Reading a Mixed Surface: A Nanobody Against an Elongation Factor-like Protein

The target was a translation elongation factor-like protein from Bacteria, and the binder was a nanobody, a single antibody domain that reaches its partner mainly through three loops (CDR1 to CDR3). The site posed a mixed chemical problem. Greasy side chains on its strands called for close nonpolar packing, exposed strand backbone called for hydrogen bonds, and charged residues around them could attract or repel whatever came near. Nothing here was measured at the bench: the structures and the verdicts on them were all computed.

Target sequence: MFSEGVRSDQVVGEITHFFPRIQVVVVKMLKGSMRMGDRVRIKGKTTDFTQPVRSMQIESVDVKVVRKGQIIGLKVEQEARVGDKVYKLP
Starting nanobody sequence: QVQLVESGGGLVQAGGSLRLSCAVSGRISKNFMVGWFRQAPGKEREFVAGIIWKYDISYVADSAKGRFTISRDNAKNSVYLQMDSLKPEDTALYYCAAMQSEKKREDSNPDYQDYWGQGTQVTVSS

Predicted starting complex, target first:
């Protein structure tokens, strides 16, 4: 399977927790930003999928944009694992 | 060896408030979320809110946003759900749960386990 033709340096965060019962990951933002509606790729050793950003929260409050240094809850559409990277797609 | 005991449920009028408490006995690690699910008669159990023990990282379901606040007190080993602006549709049995973060394929401890309390009833009259 081929990756889309996007810049490979668009890593924005890393997954530190995944709670499959509620389909939420915790993402530590490492650089750049992520907005509601952006498409993101979540990728690791056993993980590779894309989805739109549909639900993001900081401390239980919905947010529209997140940036470096923030820690967020992100609703995910498929299984992810701790250590997976989050990439922002154009 | 984690046990969860809920308290604080009761009968309240619509628009009112309740505070649920979940006392945790045993050790909670940083890879657990402690939080609340609820189940109304004839419905599936649904997530309400949760907080990760070490990091003050919390998440709230759509149905509870703006009305419910989750918090913890490490000294009392407890998690709280402050429920404001209650509506009749919030009537349910509320369960405390401790959910472990998934890492099972690379986890040195393969025993993934959730812990559940026995529930506390919340009834909101119209």
């Amino acid at each position: 399977m081929f990756s889309e033709g996007v810049r490979s340096d668009q890593v924005v965060g890393e997954i530190t927790h995944f709670f499959p019962r509620i389909q939420v990951v915790v993402v530590k933002m490492l650089k750049g930003s992520m907005r509601m509606g952006d498409r993101v790729r979540i990728k690791g050793k056993t993980t590779d999928f894309t989805q739109p950003v549909r639900s993001m929260q900081i401390e239980s409050v919905d947010v529209k944009v997140v940036r470096k240094g923030q820690i967020i809850g992100l609703k995910v559409e498929q299984e992810a694992r701790v250590g997976d990277k989050v990439y922002k797609l154009p | 060896q984690v046990q969860l005991v809920e308290s604080g449920g009761g009968l309240v009028q619509a628009g009112g408030s309740l505070r649920l408490s979940c006392a945790v006995s045993g050790r909670i690690s940083k890879n657990f979320m402690v939080g609340w699910f609820r189940q109304a008669p004839g419905k599936e159990r649904e997530f309400v809110a949760g907080i990760i023990w070490k990091y003050d990282i919390s998440y709230v379901a759509d149905s509870a946003k703006g009305r419910f606040t989750i918090s913890r007190d490490n000294a009392k080993n407890s998690v709280y759900l402050q429920m404001d602006s209650l509506k009749p549709e919030d009537t349910a049995l509320y369960y405390c749960a401790a959910m472990q973060s998934e890492k099972k394929r690379e986890d040195s401890n393969p025993d993934y386990q959730d812990y559940w309390g026995q529930g506390t009833q919340v009834t909101v009259s119209s």

Residues are numbered sequentially along each chain, not by an antibody scheme. In the starting model, the binder's M33, I52, I57 and M99 packed on a nonpolar patch that included the target's F19, I22, V26 and I71. Y59 and S58 hydrogen-bonded along the strands near S55 and S60, S101 and E102 did so at F18, and K65 formed a salt bridge with D62. D114 and E106 paired with the target's arginines R21 and R81. This design was the first baseline.

1. The first mutant was M33L + R105D. M33, in CDR1, packed on the target's F19 and I22; R105, in CDR3, lay against R81, a residue of like charge. The pair was computed to be unfavorable, so the baseline stood. L33 kept F19 but lost I22, perhaps because leucine is more compact than methionine. D105 had the charge to attract R81 yet made no steady contact. The two effects cannot be separated.

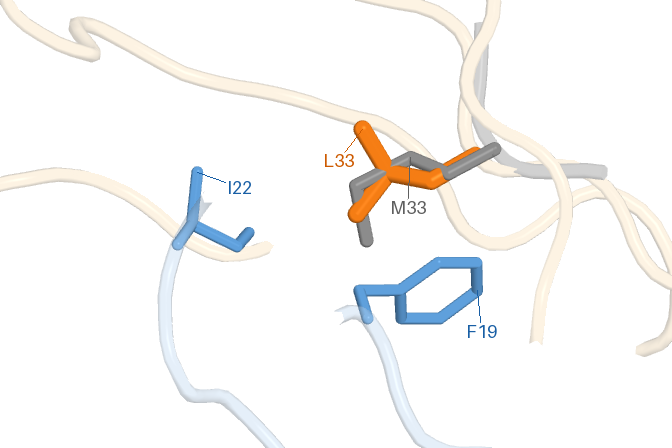
M33L beside the target's F19 and I22, with the old side chain gray, the new one orange and the target's residues blue. Only one of the repeated predictions is pictured each time, with dashes for its possible hydrogen bonds; only those that persist from model to model count as bonds in the text.

2. The next mutant, Y59F + R105K, changed CDR2 and CDR3. The baseline's Y59 packed on the target's V24, Q57 and G73, hydrogen-bonded to S55 through its side chain, and bonded to S60 through its backbone. R105 again lay near R81. Predicted affinity decreased sharply, and the baseline was kept. F59 still packed on V24 and G73, and reached L74 and K75, but both hydrogen bonds were gone. Phenylalanine has no hydroxyl, which probably explains the loss at S55. K105 touched nothing steadily, and its share of the result is unknown.

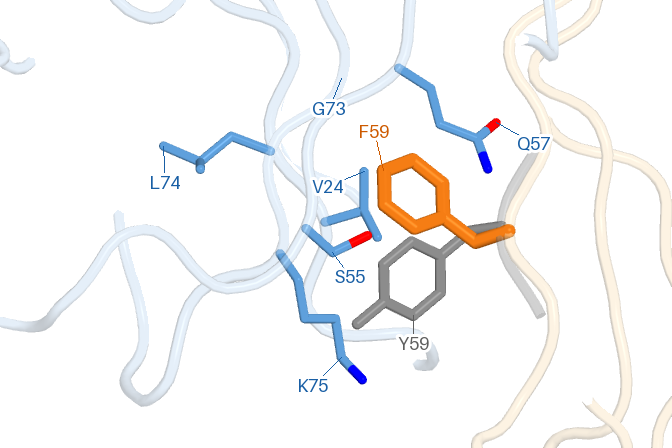
Y59F near the target's V24, S55, Q57, G73, L74 and K75, with the old binder laid onto the new pose.

3. N31R + Y59V followed. N31, in CDR1, only grazed the target's H17 and F19, while Y59 had the packing and hydrogen bonds just described. The mutant was predicted to bind worse, and the baseline did not change. R31 grazed the same two residues as before. V59 made only slight contact with V24 and Q57, and the framework residue F37 let go of R21 and I22. A likely reason is that valine is too small, and lacks the polar group, to do a tyrosine's work, although N31R was not tested apart from it.

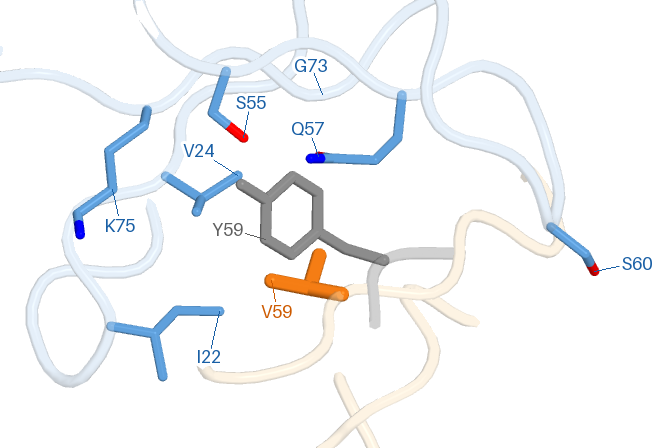
Y59V among the target's I22, V24, S55, Q57, S60, G73 and K75.

4. The D56I + Y59R mutant altered two CDR2 residues. D56 lightly touched the target's E59, and Y59 was the same anchor as before. The modelled interface deteriorated badly, leaving the baseline in place. The nanobody also settled in a shifted position. I56 gained packing on E59 and backbone hydrogen bonds with S60. R59 packed on V24 and K75 and bonded to the backbone of I22, but its positive charge sat close to that of K75, a probable source of repulsion. The new bonds did not rescue the pair.

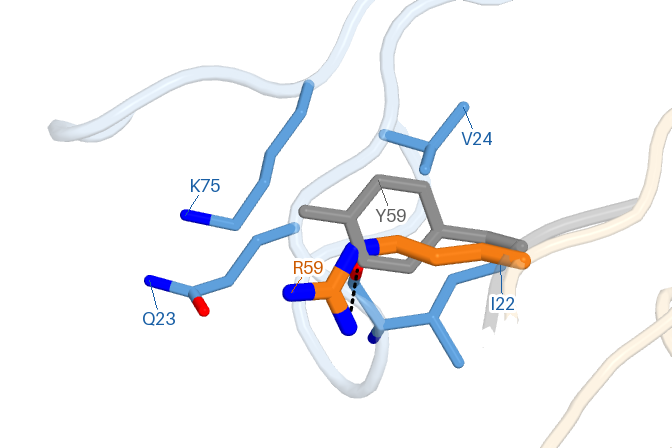
Y59R near the target's I22, Q23, V24 and K75, with the old binder laid onto the new pose.

5. Y55S + D114L came next. Y55, in CDR2, had no steady contact with the target, while D114, in CDR3, formed a salt bridge with R21. This mutant was predicted to bind better and became the new baseline. S55 still touched nothing steadily, and L114 only brushed R21. Elsewhere, the binder's Y112 now packed on the target's P20, and D56 came close to E59, a residue of like charge. The contacts do not account for a gain that came with a lost salt bridge, nor do they show which mutation produced it.

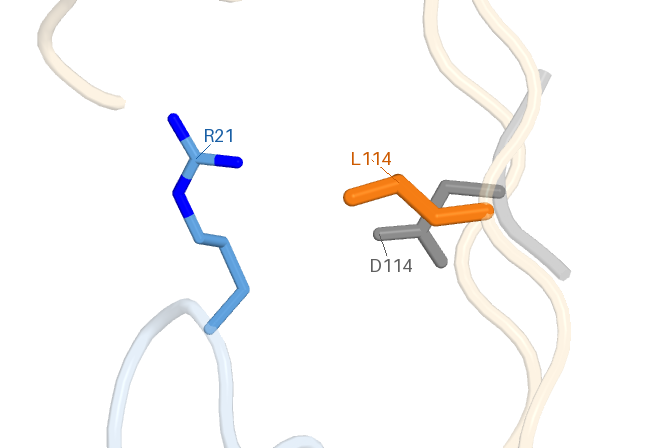
D114L beside the target's R21.

6. Two more CDR3 residues were changed in K104R + Y112L. K104 had no steady partner, and Y112 packed on the target's P20. The predicted interface was essentially unchanged, so the baseline remained. R104 was as unattached as the lysine had been, and L112 still packed on P20. The likely reason is that both changes were mild where it mattered: one positive charge replaced another, and a nonpolar surface still faced the proline.

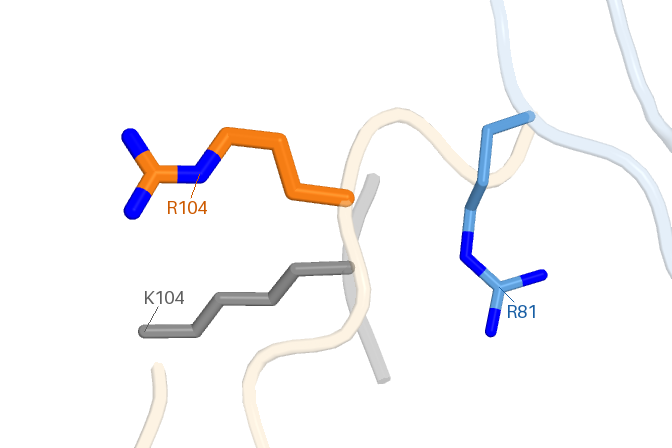
K104R in the region of the target's R81.

7. In I52T + L114P, the first mutation fell in CDR2, where I52 packed on the target's H17 and F19. The second fell in CDR3, where L114 brushed R21. The change was computed to be unfavorable, and the baseline was retained. T52 held F19 but lost H17, P114 still only brushed R21, and the backbone bond from Y59 to S60 disappeared. Threonine is smaller and more polar than isoleucine, which may have weakened the greasy packing. The proline could also have contributed.

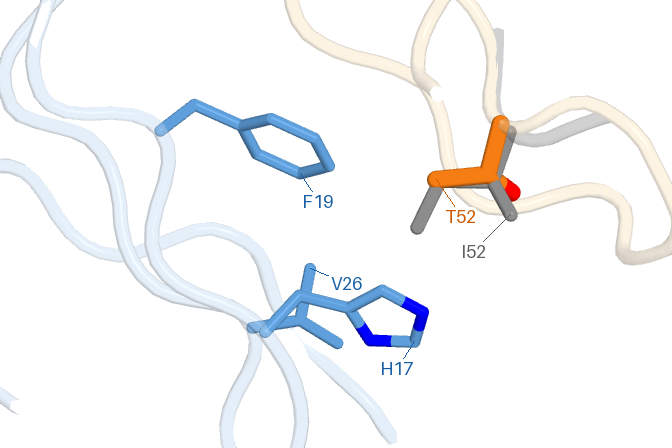
I52T near the target's H17, F19 and V26.

8. S101K + L114R placed two positive charges in CDR3. S101 packed on the target's H17 and F19, and its side chain hydrogen-bonded to the backbone of F18; L114 brushed R21. A large predicted loss followed, and the baseline was unchanged. K101 kept its packing but bonded to the backbone of T16 instead of F18. R114 packed on R21 despite the like charge, while M99 and W116 both lost that residue. Repulsion between the arginines is a plausible cause, but the swap at S101 may matter as much.

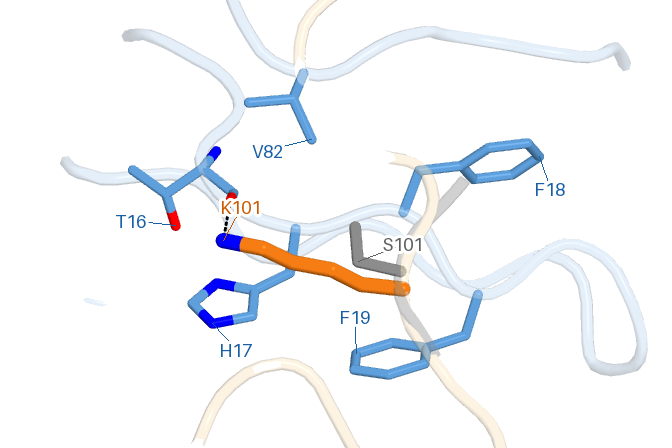
S101K near the target's T16, H17, F18, F19 and V82.

9. Y59D was a single mutation in CDR2. The tyrosine it replaced packed on the target's V24, Q57 and G73 and hydrogen-bonded to S55 and S60. Predicted affinity decreased by a large margin, and the baseline stood. The model could no longer place the nanobody on the target with confidence, so no new contacts can be described. Aspartate is small and charged, and probably could not replace an aromatic ring lying against V24. Here the loss belonged to position 59 alone.

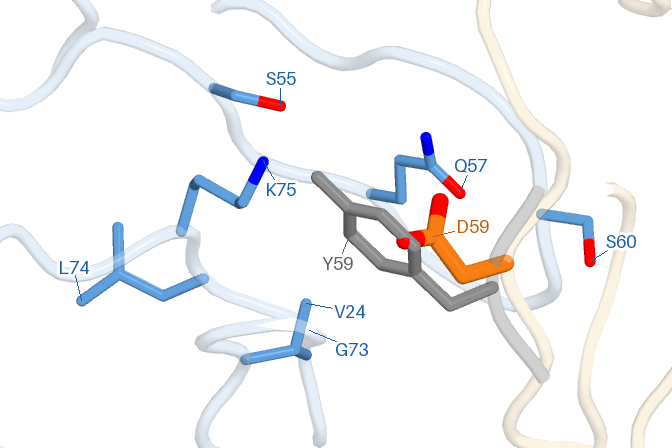
Y59D, laid onto the earlier design's pose, with the target's V24, S55, Q57, S60, G73, L74 and K75.

10. S101W, also tested alone, put the largest natural side chain in place of one of the smallest. S101 packed on the target's H17 and F19 and bonded to the backbone of F18. The mutant was predicted to bind far worse, and the baseline was kept. Once again the model found no placement it could trust. The simplest inference is one of size: tryptophan was probably too bulky for a spot where serine fitted closely.

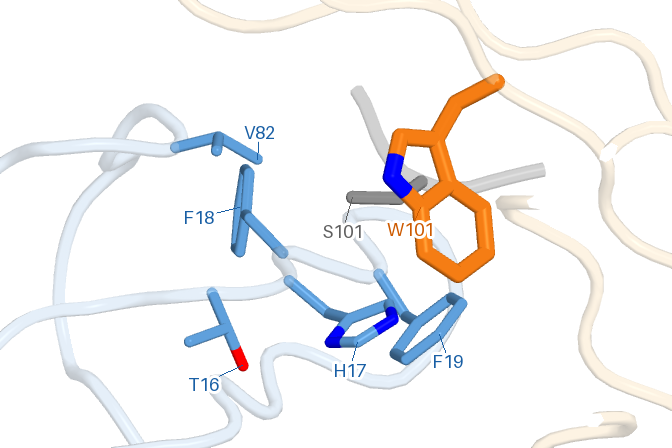
S101W, laid onto the earlier design's pose, with the target's T16, H17, F18, F19 and V82.

11. K30N was a single mutation in CDR1, where K30 made a hydrogen bond to the target's H17 through its backbone. No real change was predicted, and the baseline was not replaced. N30 made the same backbone bond, while the binder's E106 newly packed on the target's K45. Since the contact at H17 did not depend on the side chain, exchanging lysine for asparagine probably had little to disturb.

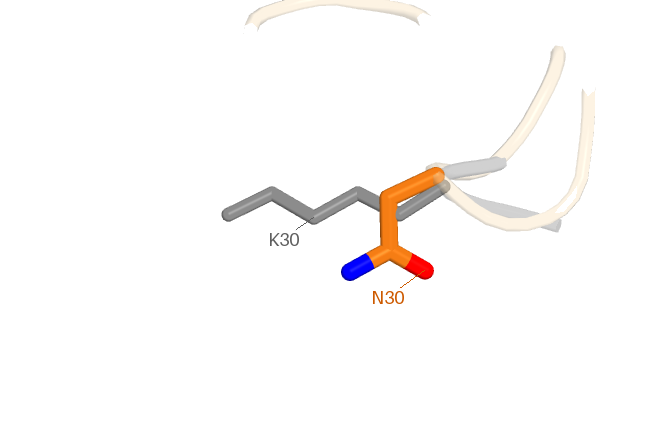
K30N in CDR1, with no target residue close enough to be drawn.

12. L114F returned to the CDR3 position that brushed the target's R21. The modelled interface neither improved nor deteriorated noticeably, and the baseline held. F114 packed on R21 more firmly than the leucine had, but M99 gave up its own contact there. One contact seems to have been exchanged for another, which would fit the level result.

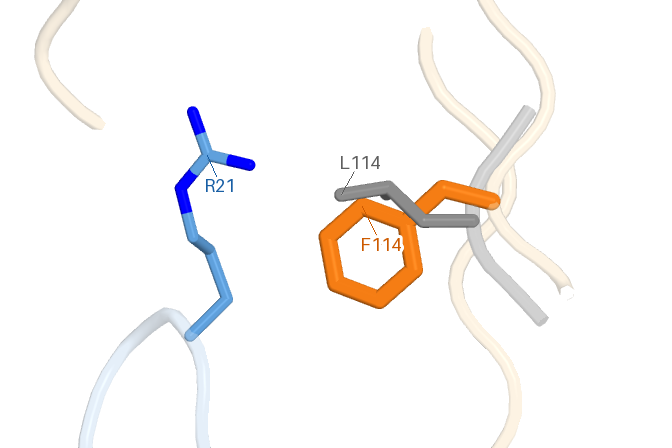
L114F beside the target's R21.

13. M33L + D56G joined a CDR1 mutation to one in CDR2. M33 packed on the target's F19 and I22, and D56 lay close to the like-charged E59. The pair was computed to be highly unfavorable, so the baseline remained. L33 again kept F19 and lost I22, and G56 touched nothing steadily. N31 gained packing and a hydrogen bond at H17, but K30 lost its bond there, and M99 moved from R21 and I22 to F19. Removing D56 eased a like-charge approach without bringing a benefit; the contacts leave the size of the loss unexplained.

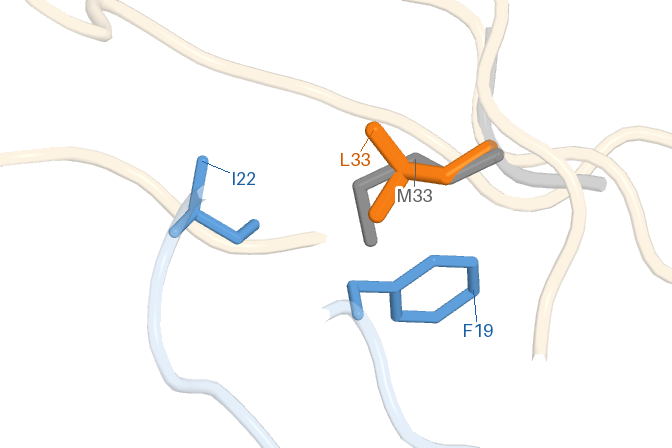
M33L beside the target's F19 and I22.

14. The mutant I57M + Y59Q changed two neighbors in CDR2. I57 packed on the target's V26 and I71, and Y59 made its usual contacts with V24, Q57, G73, S55 and S60. It was predicted to bind worse, and the baseline carried on. M57 kept V26 but lost I71. Q59 held V24, Q57 and the backbone bond to S60, but lost G73 and the bond to S55. Glutamine is polar but has no aromatic ring, so it probably replaced only part of the tyrosine. The two mutations were not separated.

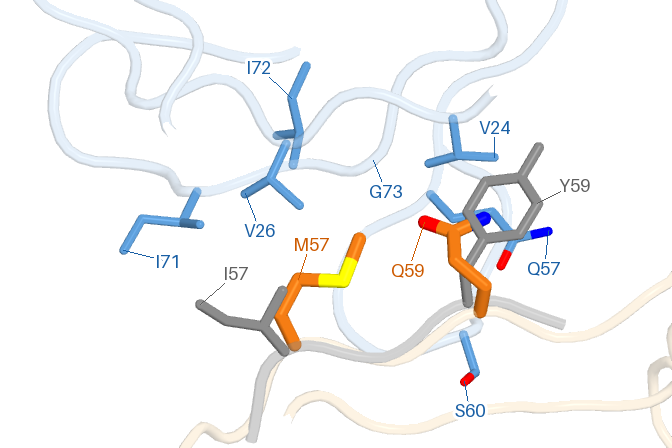
I57M + Y59Q among the target's V24, V26, Q57, S60, I71, I72 and G73.

15. M99L tested one CDR3 residue on its own. M99 packed on the target's R21 and I22. A predicted loss of plain size resulted, and the baseline was not displaced. L99 still packed on R21 but no longer on I22. Both side chains are nonpolar, so the difference probably lay in shape and reach, with the longer methionine covering more of the surface.

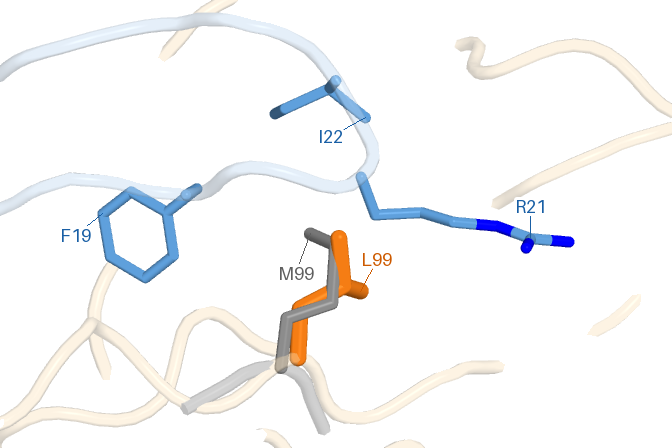
M99L near the target's F19, R21 and I22.

16. D56E preserved the charge in CDR2 but lengthened the side chain. D56 sat close to the target's E59, where like charges would not be expected to help. Even so, the modelled interface deteriorated greatly, and the baseline was retained. E56 had no steady contact, and the framework residue W116 lost its packing on R21. The negative charge alone was evidently not what favored aspartate in the model, and the contacts offer no clear explanation.

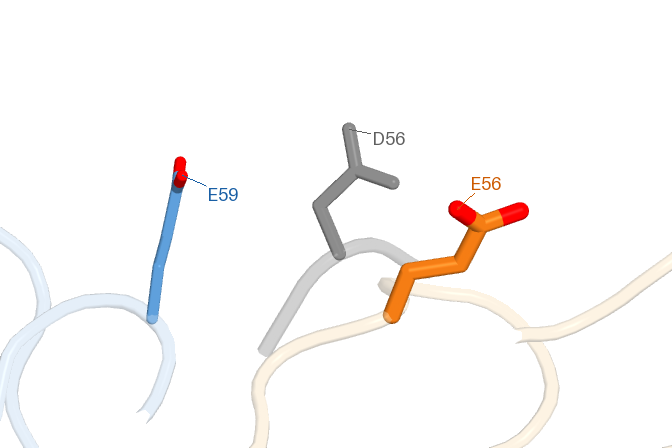
D56E beside the target's E59.

17. Q100P altered the CDR3 residue between M99 and S101. Q100 only skimmed the target's F18 and F19. This mutation was computed to be favorable, and its mutant became the new baseline. P100 touched those two residues just as lightly, but E102 shifted its packing from F18 to V82, and L114 now packed on R21. Proline restricts the backbone, so it may have helped hold the loop in a suitable shape; that remains an inference.

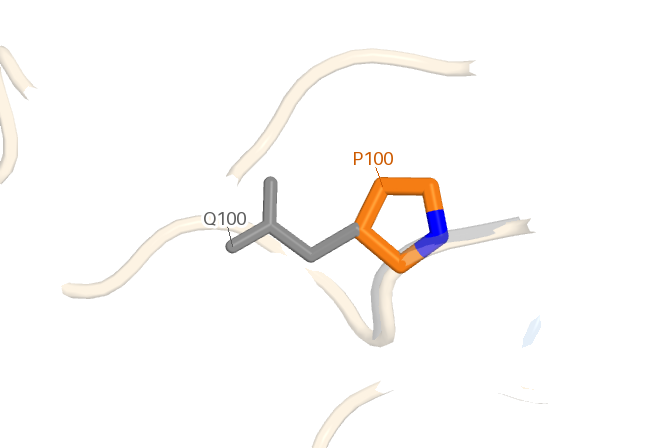
Q100P in CDR3, with no target residue close enough to be drawn.

The best design overall was this last baseline, carrying Y55S + Q100P + D114L. It was predicted to bind far better than the starting nanobody.

Final nanobody sequence: QVQLVESGGGLVQAGGSLRLSCAVSGRISKNFMVGWFRQAPGKEREFVAGIIWKSDISYVADSAKGRFTISRDNAKNSVYLQMDSLKPEDTALYYCAAMPSEKKREDSNPDYQLYWGQGTQVTVSS

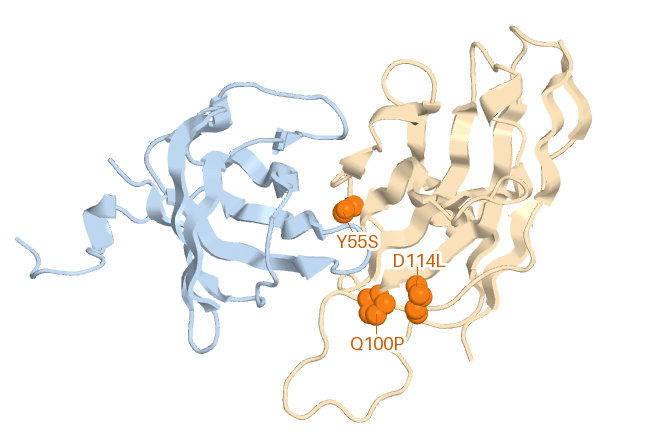
The whole final complex, with the target pale blue, the binder pale orange and the side chains that differ from the start shown as orange spheres.

What the predictions favored on this target was, first, a tyrosine at position 59. It combined packing on V24, Q57 and G73 with hydrogen bonds to S55 and S60. Aspartate failed there alone, and phenylalanine, valine, arginine and glutamine all appeared in losing pairs. Position 101 favored a small polar residue that could reach the backbone of F18: tryptophan failed alone, and lysine failed alongside another mutation.

The greasy patch around F19, I22, V26 and I71 favored M99, with good but less certain support for M33, I52 and I57, whose replacements were tested only in pairs. Similar polarity was not enough, since leucine was worse than methionine at position 99. D56 was also worth keeping, although the reason is unclear: glutamate failed alone, and glycine and isoleucine failed in pairs.

Facing R21, position 114 accepted leucine or phenylalanine about equally. Arginine is best avoided there on charge grounds, though its trial included a second mutation. A salt bridge was not essential, because the final model lacked the starting design's pairings with R21 and R81. K65 kept its salt bridge with D62, and S58 its hydrogen bonds with S60; neither was tested by mutation, so their worth is presumed from contacts alone.

Freedom lay where side chains did little. K30 tolerated asparagine, and K104 and Y112 tolerated a joint change. Proline at position 100 was favorable by itself, whereas the benefit of Y55S and D114L is known only for the two together. For this surface, the predictions favored keeping the closely fitted anchors and exploring the loop residues around them.